# Side-chain substitutions in a minibinder for a nuclear transport factor 2 family protein

The target is a nuclear transport factor 2 family protein.

Target sequence: MLAVLFAAIAIDGSAPPPQDTSPRPPSATASQAFDPAAVRAIEAAAYDYVDGQLEGDTARVARVLHPDLAKRAVRSRPDPDEVLGLRRMSRDELVDLTRQGALKTPREKWDRSVRVLDVAGNVAVARVETPWFVDHLNLGRFGDRWVIVNALWYAKPRAN

Starting binder sequence: MTELDRLFDTDPEAAVEVMLELDEAGMSGMPIYMPFFHADTEAAFRVFKAFYPQRNARDRDRRQ

Co-folded model of the target and the binder:
Amino acid sequence: MLAVLFAAIAIDGSAPPPQDTSPRPPSATASQAFDPAAVRAIEAAAYDYVDGQLEGDTARVARVLHPDLAKRAVRSRPDPDEVLGLRRMSRDELVDLTRQGALKTPREKWDRSVRVLDVAGNVAVARVETPWFVDHLNLGRFGDRWVIVNALWYAKPRAN
Amino acid sequence: MTELDRLFDTDPEAAVEVMLELDEAGMSGMPIYMPFFHADTEAAFRVFKAFYPQRNARDRDRRQ
Repeated sequence: MLAVLFAAIAIDGSAPPPQDTSPRPPSATASQAFDPAAVRAIEAAAYDYVDGQLEGDTARVARVLHPDLAKRAVRSRPDPDEVLGLRRMSRDELVDLTRQGALKTPREKWDRSVRVLDVAGNVAVARVETPWFVDHLNLGRFGDRWVIVNALWYAKPRAN
Repeated sequence: MTELDRLFDTDPEAAVEVMLELDEAGMSGMPIYMPFFHADTEAAFRVFKAFYPQRNARDRDRRQ
């Protein structure tokens, strides 16, 4: 009975919320069979990136960033008289910020997560979220290492 | 923070002093860095370049 199958589909969670009959998986990677070793390595690189900034660990951040890193924030207040601009940051600028401790934050405030969204051969997509920003990372595999080559992000609005 | 955002443009030396006071009160790292992203880039760079050397000097003096 097709009606029974609809009732059997549950949204991921600890409580049974109102049923969404969409065949959407309970997590970002549940419906896609990425290589588990690749997923773990990509997650580790993304955590080195975000946690390295938050703890002020320069070496941890530097080793997961490609020398030609393109890190860009979408501006929240664009100039109406020009093409929408991006706030740029090079690898060296991010490493310098980290070395200075400018981003170092008490551990109890981190509340960050990493999610691998796709793995395709030698390229991958990961999403990093903190209380202050969302960062979409493109990673490339060079030898046995995954490194971040692009970061497109935006700063979350201040609490109103 | 709205007051701090305004200072980036109008009185960058006052902005540095406010950031130093917030840092001494334990508001540091990513929370204090985010006003930088909400301000004009040039003004925020001036304050940023001035703030961290002074903060680092104060940290050294406190340890002595």

All structures and binding effects described here are predicted rather than measured.

## Helices 3 and 4

The first variant is H38W, in the binder's helix 3, where His38 rests against the target's Arg158. It is disfavored by the calculation, so the starting design remains the parent, the design on which the next variant is built. No reliable binding pose emerges, perhaps because the larger indole ring is hard to accommodate.

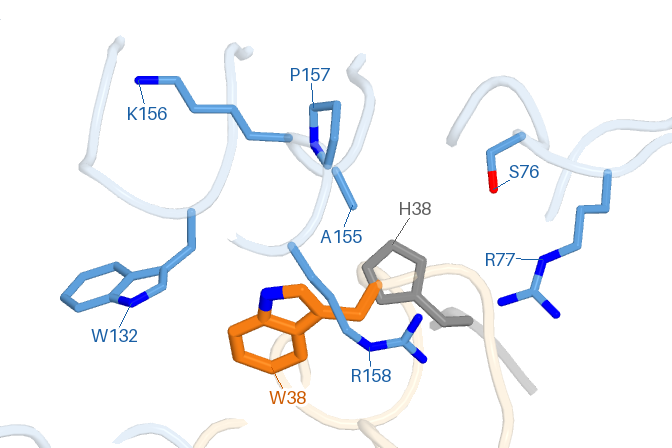
H38W overlaid on the parent's pose, with the old side chain in gray, the new one in orange and target residues, including Ala155, Lys156 and Arg158, in blue. In every panel, a dashed line is a polar contact in that particular model; the text goes by what most predictions agree on, which may be fewer bonds.

F45R replaces a helix 4 phenylalanine that only grazes the target's Arg87. Predicted affinity increases sharply, and this variant becomes the parent. Elsewhere, binder Thr2 gains a hydrogen bond to target Arg158, and binder Met34 meets target Ala155. Arg45 itself sits near the like charge of target Arg87, so its local contacts do not explain the gain.

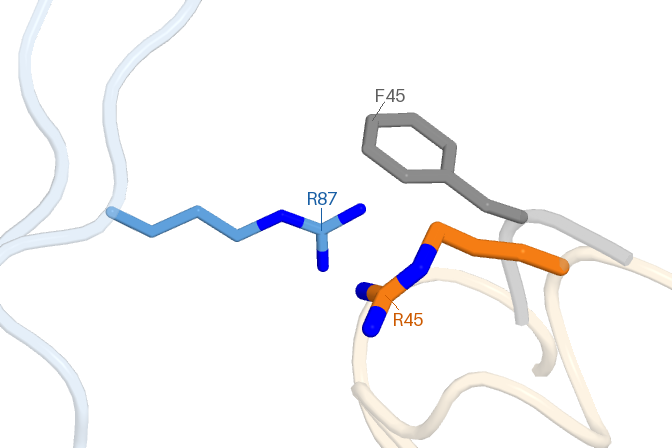
F45R beside the target's Arg87.

M30F changes a helix 3 methionine that nestles among the target's Leu54, Leu103, Trp132 and Phe133, while its backbone hydrogen-bonds to target Leu103 and Thr105. The result is a large predicted loss. The binder can no longer be placed with confidence, which suggests that this hydrophobic pocket suits a slender, flexible chain better than a rigid ring.

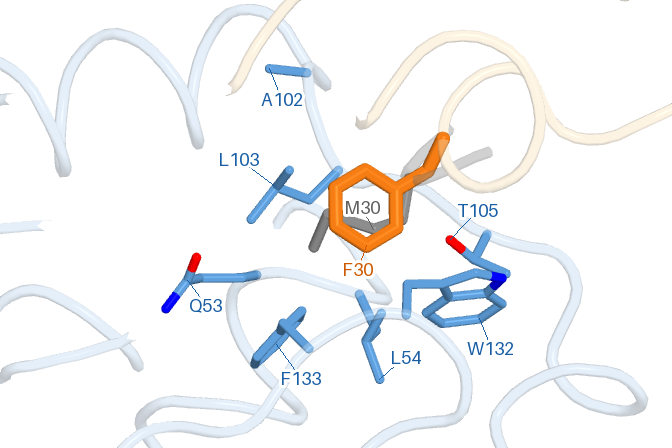
M30F among target residues including Leu54, Leu103, Trp132 and Phe133.

In helix 4, Y52V replaces a tyrosine that lies along target Gln100, Gly101 and Ala102 and hydrogen-bonds to the backbone of the first two. The calculation favors the substitution, and it is carried forward. Val52 still touches Gln100 and Ala102, while binder Arg55 and Asn56 now bond to the target backbone at Gly101 and Gln100, respectively. The smaller side chain may let these neighbors approach.

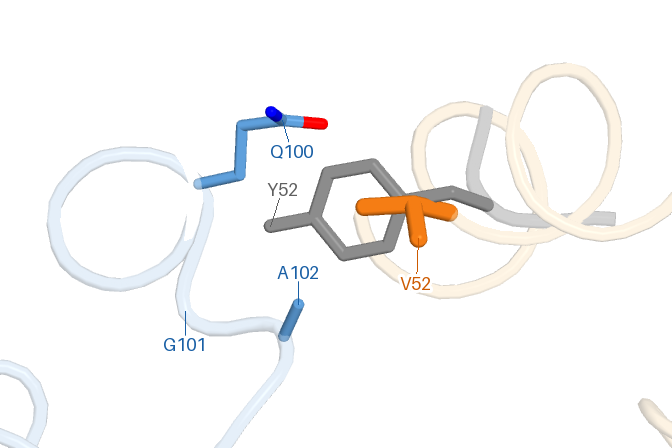
Y52V next to the target's Gln100, Gly101 and Ala102.

## Along helix 3 and its flanking loops

P31E+F37D puts two acids into helix 3. In the parent, Pro31 leans on target Trp132, while Phe37 contacts target Arg87, Trp153 and Ala155 and makes a backbone hydrogen bond to that arginine. The pair is predicted to be very damaging. Glu31 forms a salt bridge with target Lys109, and Asp37 forms one with Arg87 while still touching Trp153. These ion pairs may not repay the lost nonpolar contact, though this variant cannot apportion the blame.

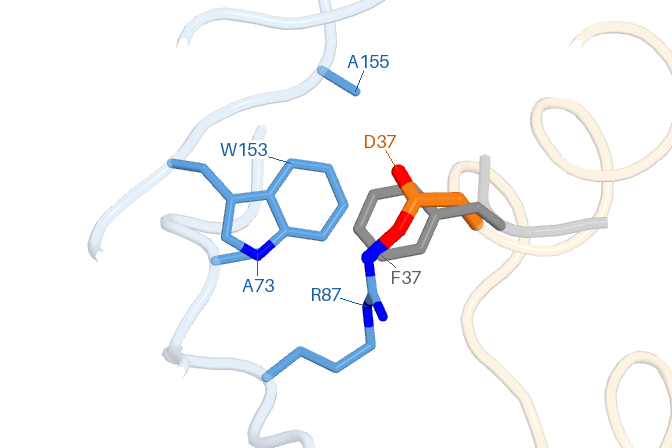
F37D, one of the two substitutions, with target Ala73, Arg87, Trp153 and Ala155.

P31E alone tests the proline that sits against target Trp132. Predicted affinity decreases steeply. Glu31 again pairs with target Lys109, and binder Ser28 reaches target Thr105, but the Trp132 contact disappears, as does that between binder Phe48 and target Leu97. In this setting, the salt bridge seems a poor exchange for the packing.

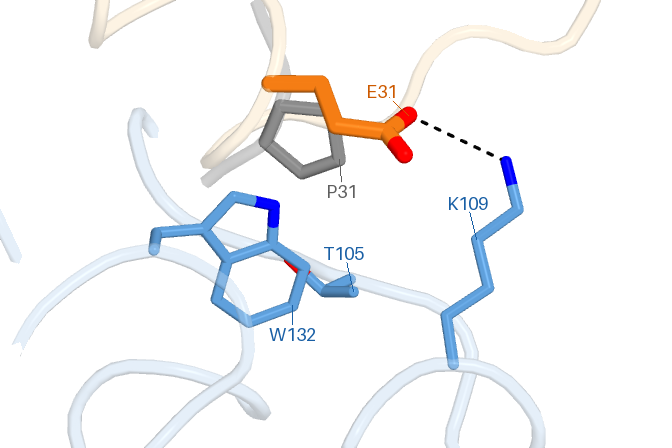
P31E with the target's Thr105, Lys109 and Trp132.

G29F+H38V alters both ends of helix 3. Gly29 shares a backbone hydrogen bond with target Lys104; His38, in the current parent, touches target Ala155 and Arg158 and hydrogen-bonds with Arg158 and the backbone of target Lys156. The outcome is a predicted loss. The binder shifts, bringing Val38 against target Ala73, Arg75 and Trp153 and leaving Phe29 in only faint contact. Other contacts appear, but binder Met30 loses target Leu54 and both backbone hydrogen bonds. That loosening may be the cost, and either substitution could cause it.

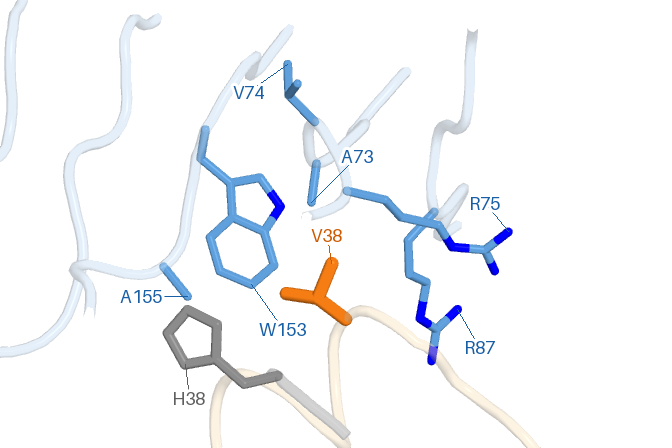
H38V, with the parent overlaid on the new pose, near target residues including Ala73, Arg75 and Trp153.

P31I+V52F enlarges two binder residues: Pro31, against target Trp132, and Val52, against target Gln100 and Ala102. The calculation strongly disfavors the combination. There is no dependable pose to interpret, so crowding at either site is only a guess.

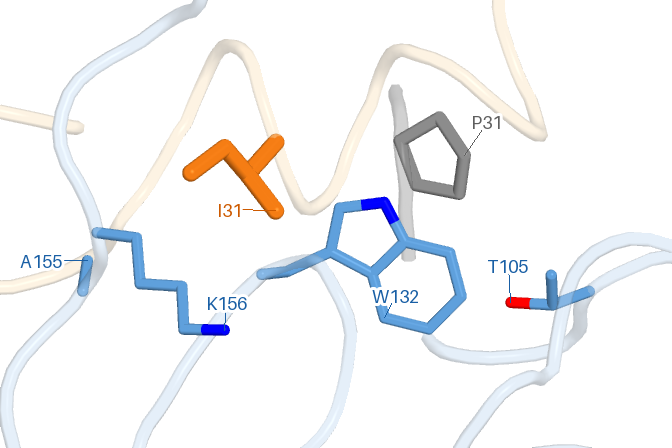
P31I with the target's Thr105, Trp132, Ala155 and Lys156.

D5E+F37D lengthens the helix 1 aspartate that pairs with target Arg158 and removes the ring that lies on target Arg87, Trp153 and Ala155. A large predicted loss follows. Glu5 finds no lasting partner, and binder His38 loses its bond to target Lys156 and its packing against Arg158. Asp37 forms a salt bridge with Arg87 but gives up Ala155. Both variants containing Asp37 fare badly, hinting that the site prefers an aromatic ring, although neither isolates it.

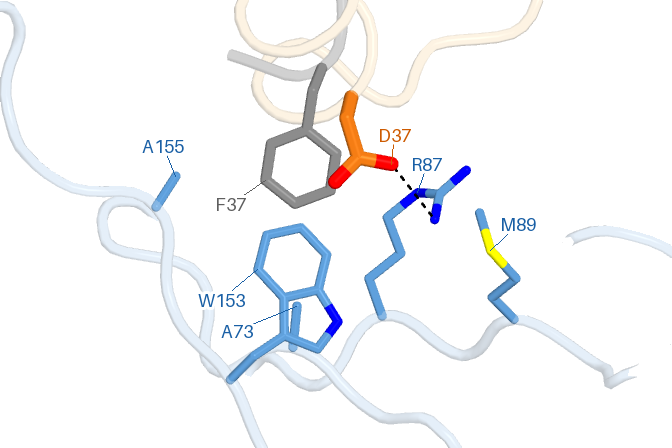
F37D among target Ala73, Arg87, Met89, Trp153 and Ala155.

D40W+N56Y trades two polar residues for aromatics. Asp40, in the loop after helix 3, forms salt bridges with target Arg75 and Arg87, and Asn56 in helix 4 bonds to the backbone of target Gln100. Predicted affinity falls far below the parent's. No convincing pose is found; removing an acid from beside two arginines is a plausible cause, but Tyr56 may contribute.

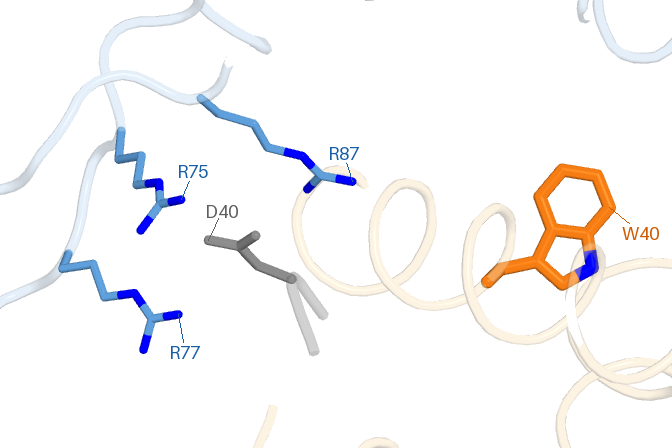
D40W overlaid on the parent's pose, with target Arg75, Arg77 and Arg87.

S28D+G29N changes the entrance to helix 3, where Ser28 brushes target Lys104, Thr105 and Pro106, and Gly29 bonds to the Lys104 backbone. This pair is heavily disfavored by the calculation. The binder's placement becomes uncertain, possibly because such a close approach of two backbones is easiest with glycine.

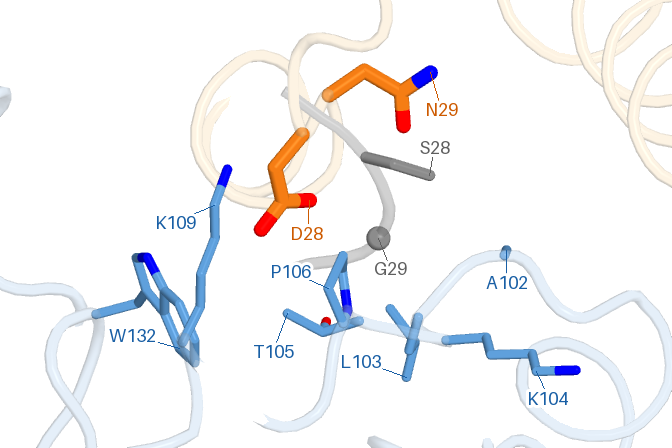
S28D+G29N overlaid on the parent's pose, near target residues including Lys104, Thr105 and Pro106.

M30L makes a conservative swap of the methionine held by target Leu54, Leu103, Trp132 and Phe133. It is predicted to be severely damaging. As with phenylalanine, no trustworthy pose results. Since both replacements are hydrophobic, the pocket probably selects for methionine's reach and unbranched shape.

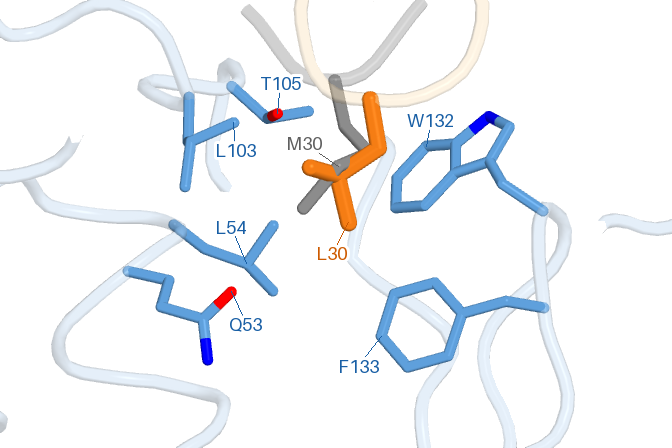
M30L amid target residues including Leu54, Leu103, Trp132 and Phe133.

## The Trp132 and Lys109 patch and the interface margins

D5E+P31E changes the binder aspartate paired with target Arg158 and the proline resting on target Trp132. The predicted loss is large. Glu5 keeps the salt bridge this time, Glu31 pairs with target Lys109, and binder Ser28 meets target Thr105. However, position 31 leaves Trp132, binder Gly26 loses its hydrogen bond to Lys109, and binder Met30 loses target Phe133. Disturbed packing around the pocket may outweigh the additions.

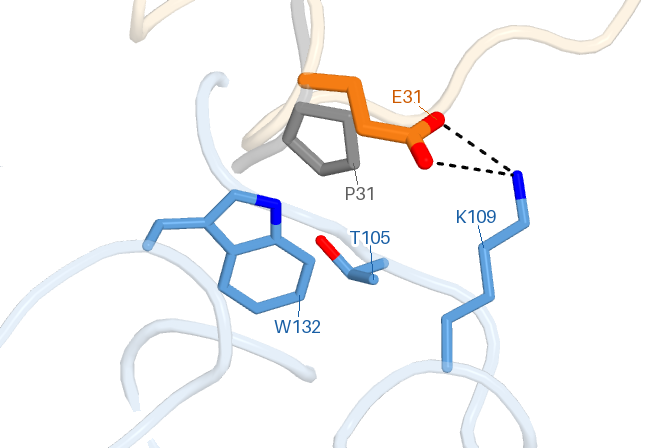
The P31E substitution of this pair, with target Thr105, Lys109 and Trp132.

P31E+P35L replaces both prolines of helix 3: Pro31 on target Trp132, and Pro35, which only skims target Arg158. The combination is predicted to be advantageous, and both substitutions pass into the parent. Glu31 now pairs with target Lys109 while also lying against Trp132, and binder Ser28 again touches target Thr105. Leu35 has hardly any target contact.

The only difference from P31E alone is P35L, so that substitution accounts for the reversal, at least alongside Glu31. Proline lacks the backbone NH that helices use for hydrogen bonding, and replacing it may let the helix settle where Glu31 can reach both partners.

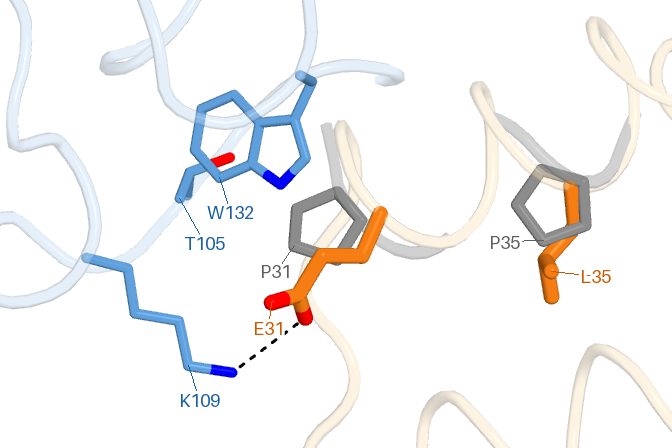
P31E+P35L with the target's Thr105, Lys109 and Trp132.

D9E+F36A alters residues in helices 1 and 3, neither in persistent contact with the target. Predicted affinity increases, making this the new parent. Glu9 stays out of the interface, Ala36 lightly brushes target Arg87, and binder Tyr33 loses its contact with target Leu97. These contacts do not explain the gain, and neither substitution can be credited alone.

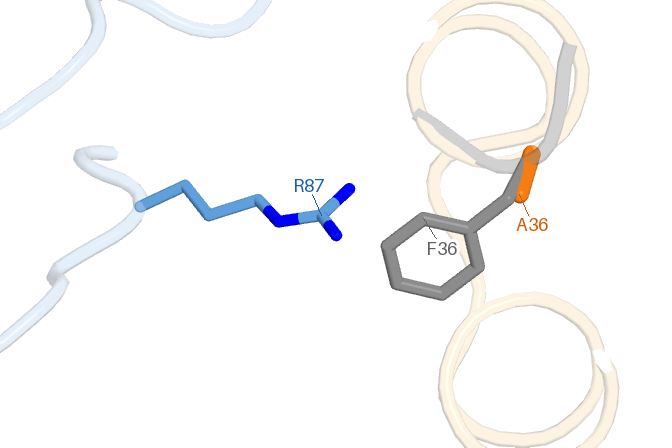
F36A near the target's Arg87.

E31D shortens the binder glutamate that touches target Trp132 and pairs with target Lys109. It is predicted to be tolerated, with essentially no change, and the parent keeps Glu31. Asp31 preserves the salt bridge and hydrogen-bonds to Trp132, so either acid appears able to engage both partners in this background.

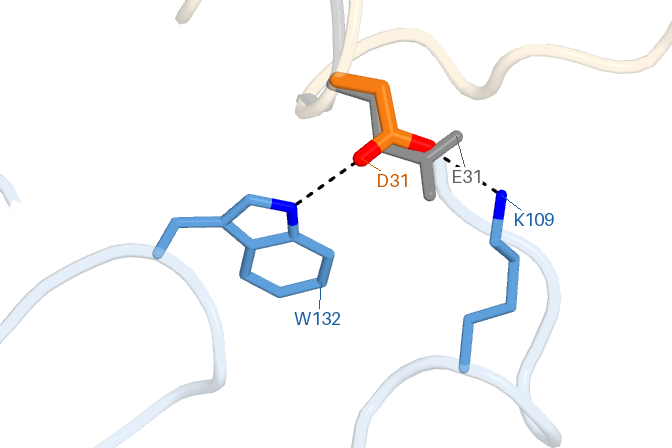
E31D beside target Lys109 and Trp132.

E17Q+T41S changes Glu17 in helix 2 and Thr41 in the loop before helix 4, both without a regular target partner. The calculation is indifferent to the pair, and the parent stays. The new residues also make no lasting contact, consistent with mild changes outside the interface.

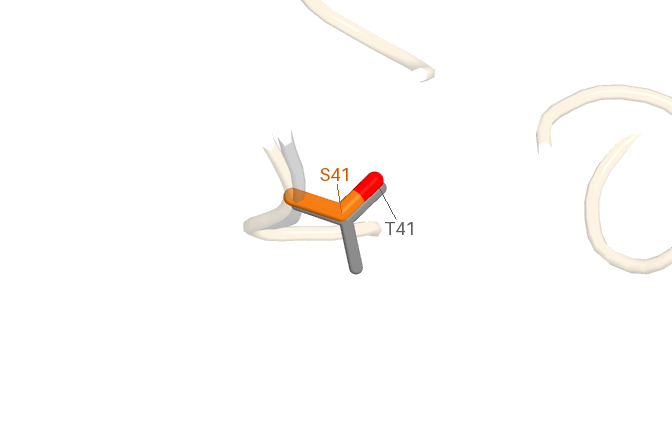
T41S, with no target residue close enough to be drawn.

## The whole interface

The best design carries D9E+P31E+P35L+F36A+F45R+Y52V. The calculation favors it strongly over the start, and its interface is predicted with confidence.

Final binder sequence: MTELDRLFETDPEAAVEVMLELDEAGMSGMEIYMLAFHADTEAARRVFKAFVPQRNARDRDRRQ

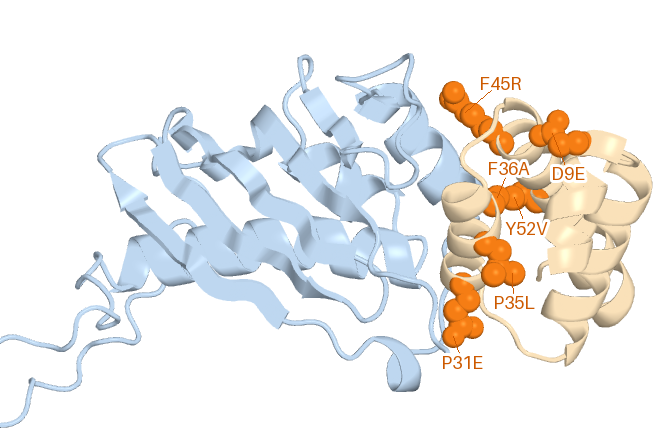
The final complex, with the target in pale blue, the binder in pale orange and the side chains that differ from the start as orange spheres.

The predictions favor a binder anchored by helix 3. Met30 fills the pocket formed by target Leu54, Leu103, Trp132 and Phe133, where leucine and phenylalanine are both best avoided. Binder Met34 and Phe37 extend the nonpolar contact to target Ala155 and Trp153. Histidine is preferred to tryptophan at binder position 38, and glycine looks the safest choice at 29, though the evidence for positions 29 and 37 comes only from paired substitutions.

Around this core, the favored design matches charges: binder Asp5 with target Arg158, binder Asp40 with target Arg75 and Arg87, and binder Arg45, in the final model, with target Glu93. An acid at binder position 31 can serve target Lys109 and Trp132, but is favored only when leucine replaces Pro35. On helix 4, a compact valine is preferred to tyrosine at 52, with Arg55 and Asn56 supplying hydrogen bonds to the target backbone. Overall, the predictions argue against adding bulk at close contacts, and against gaining a salt bridge at the expense of nonpolar packing.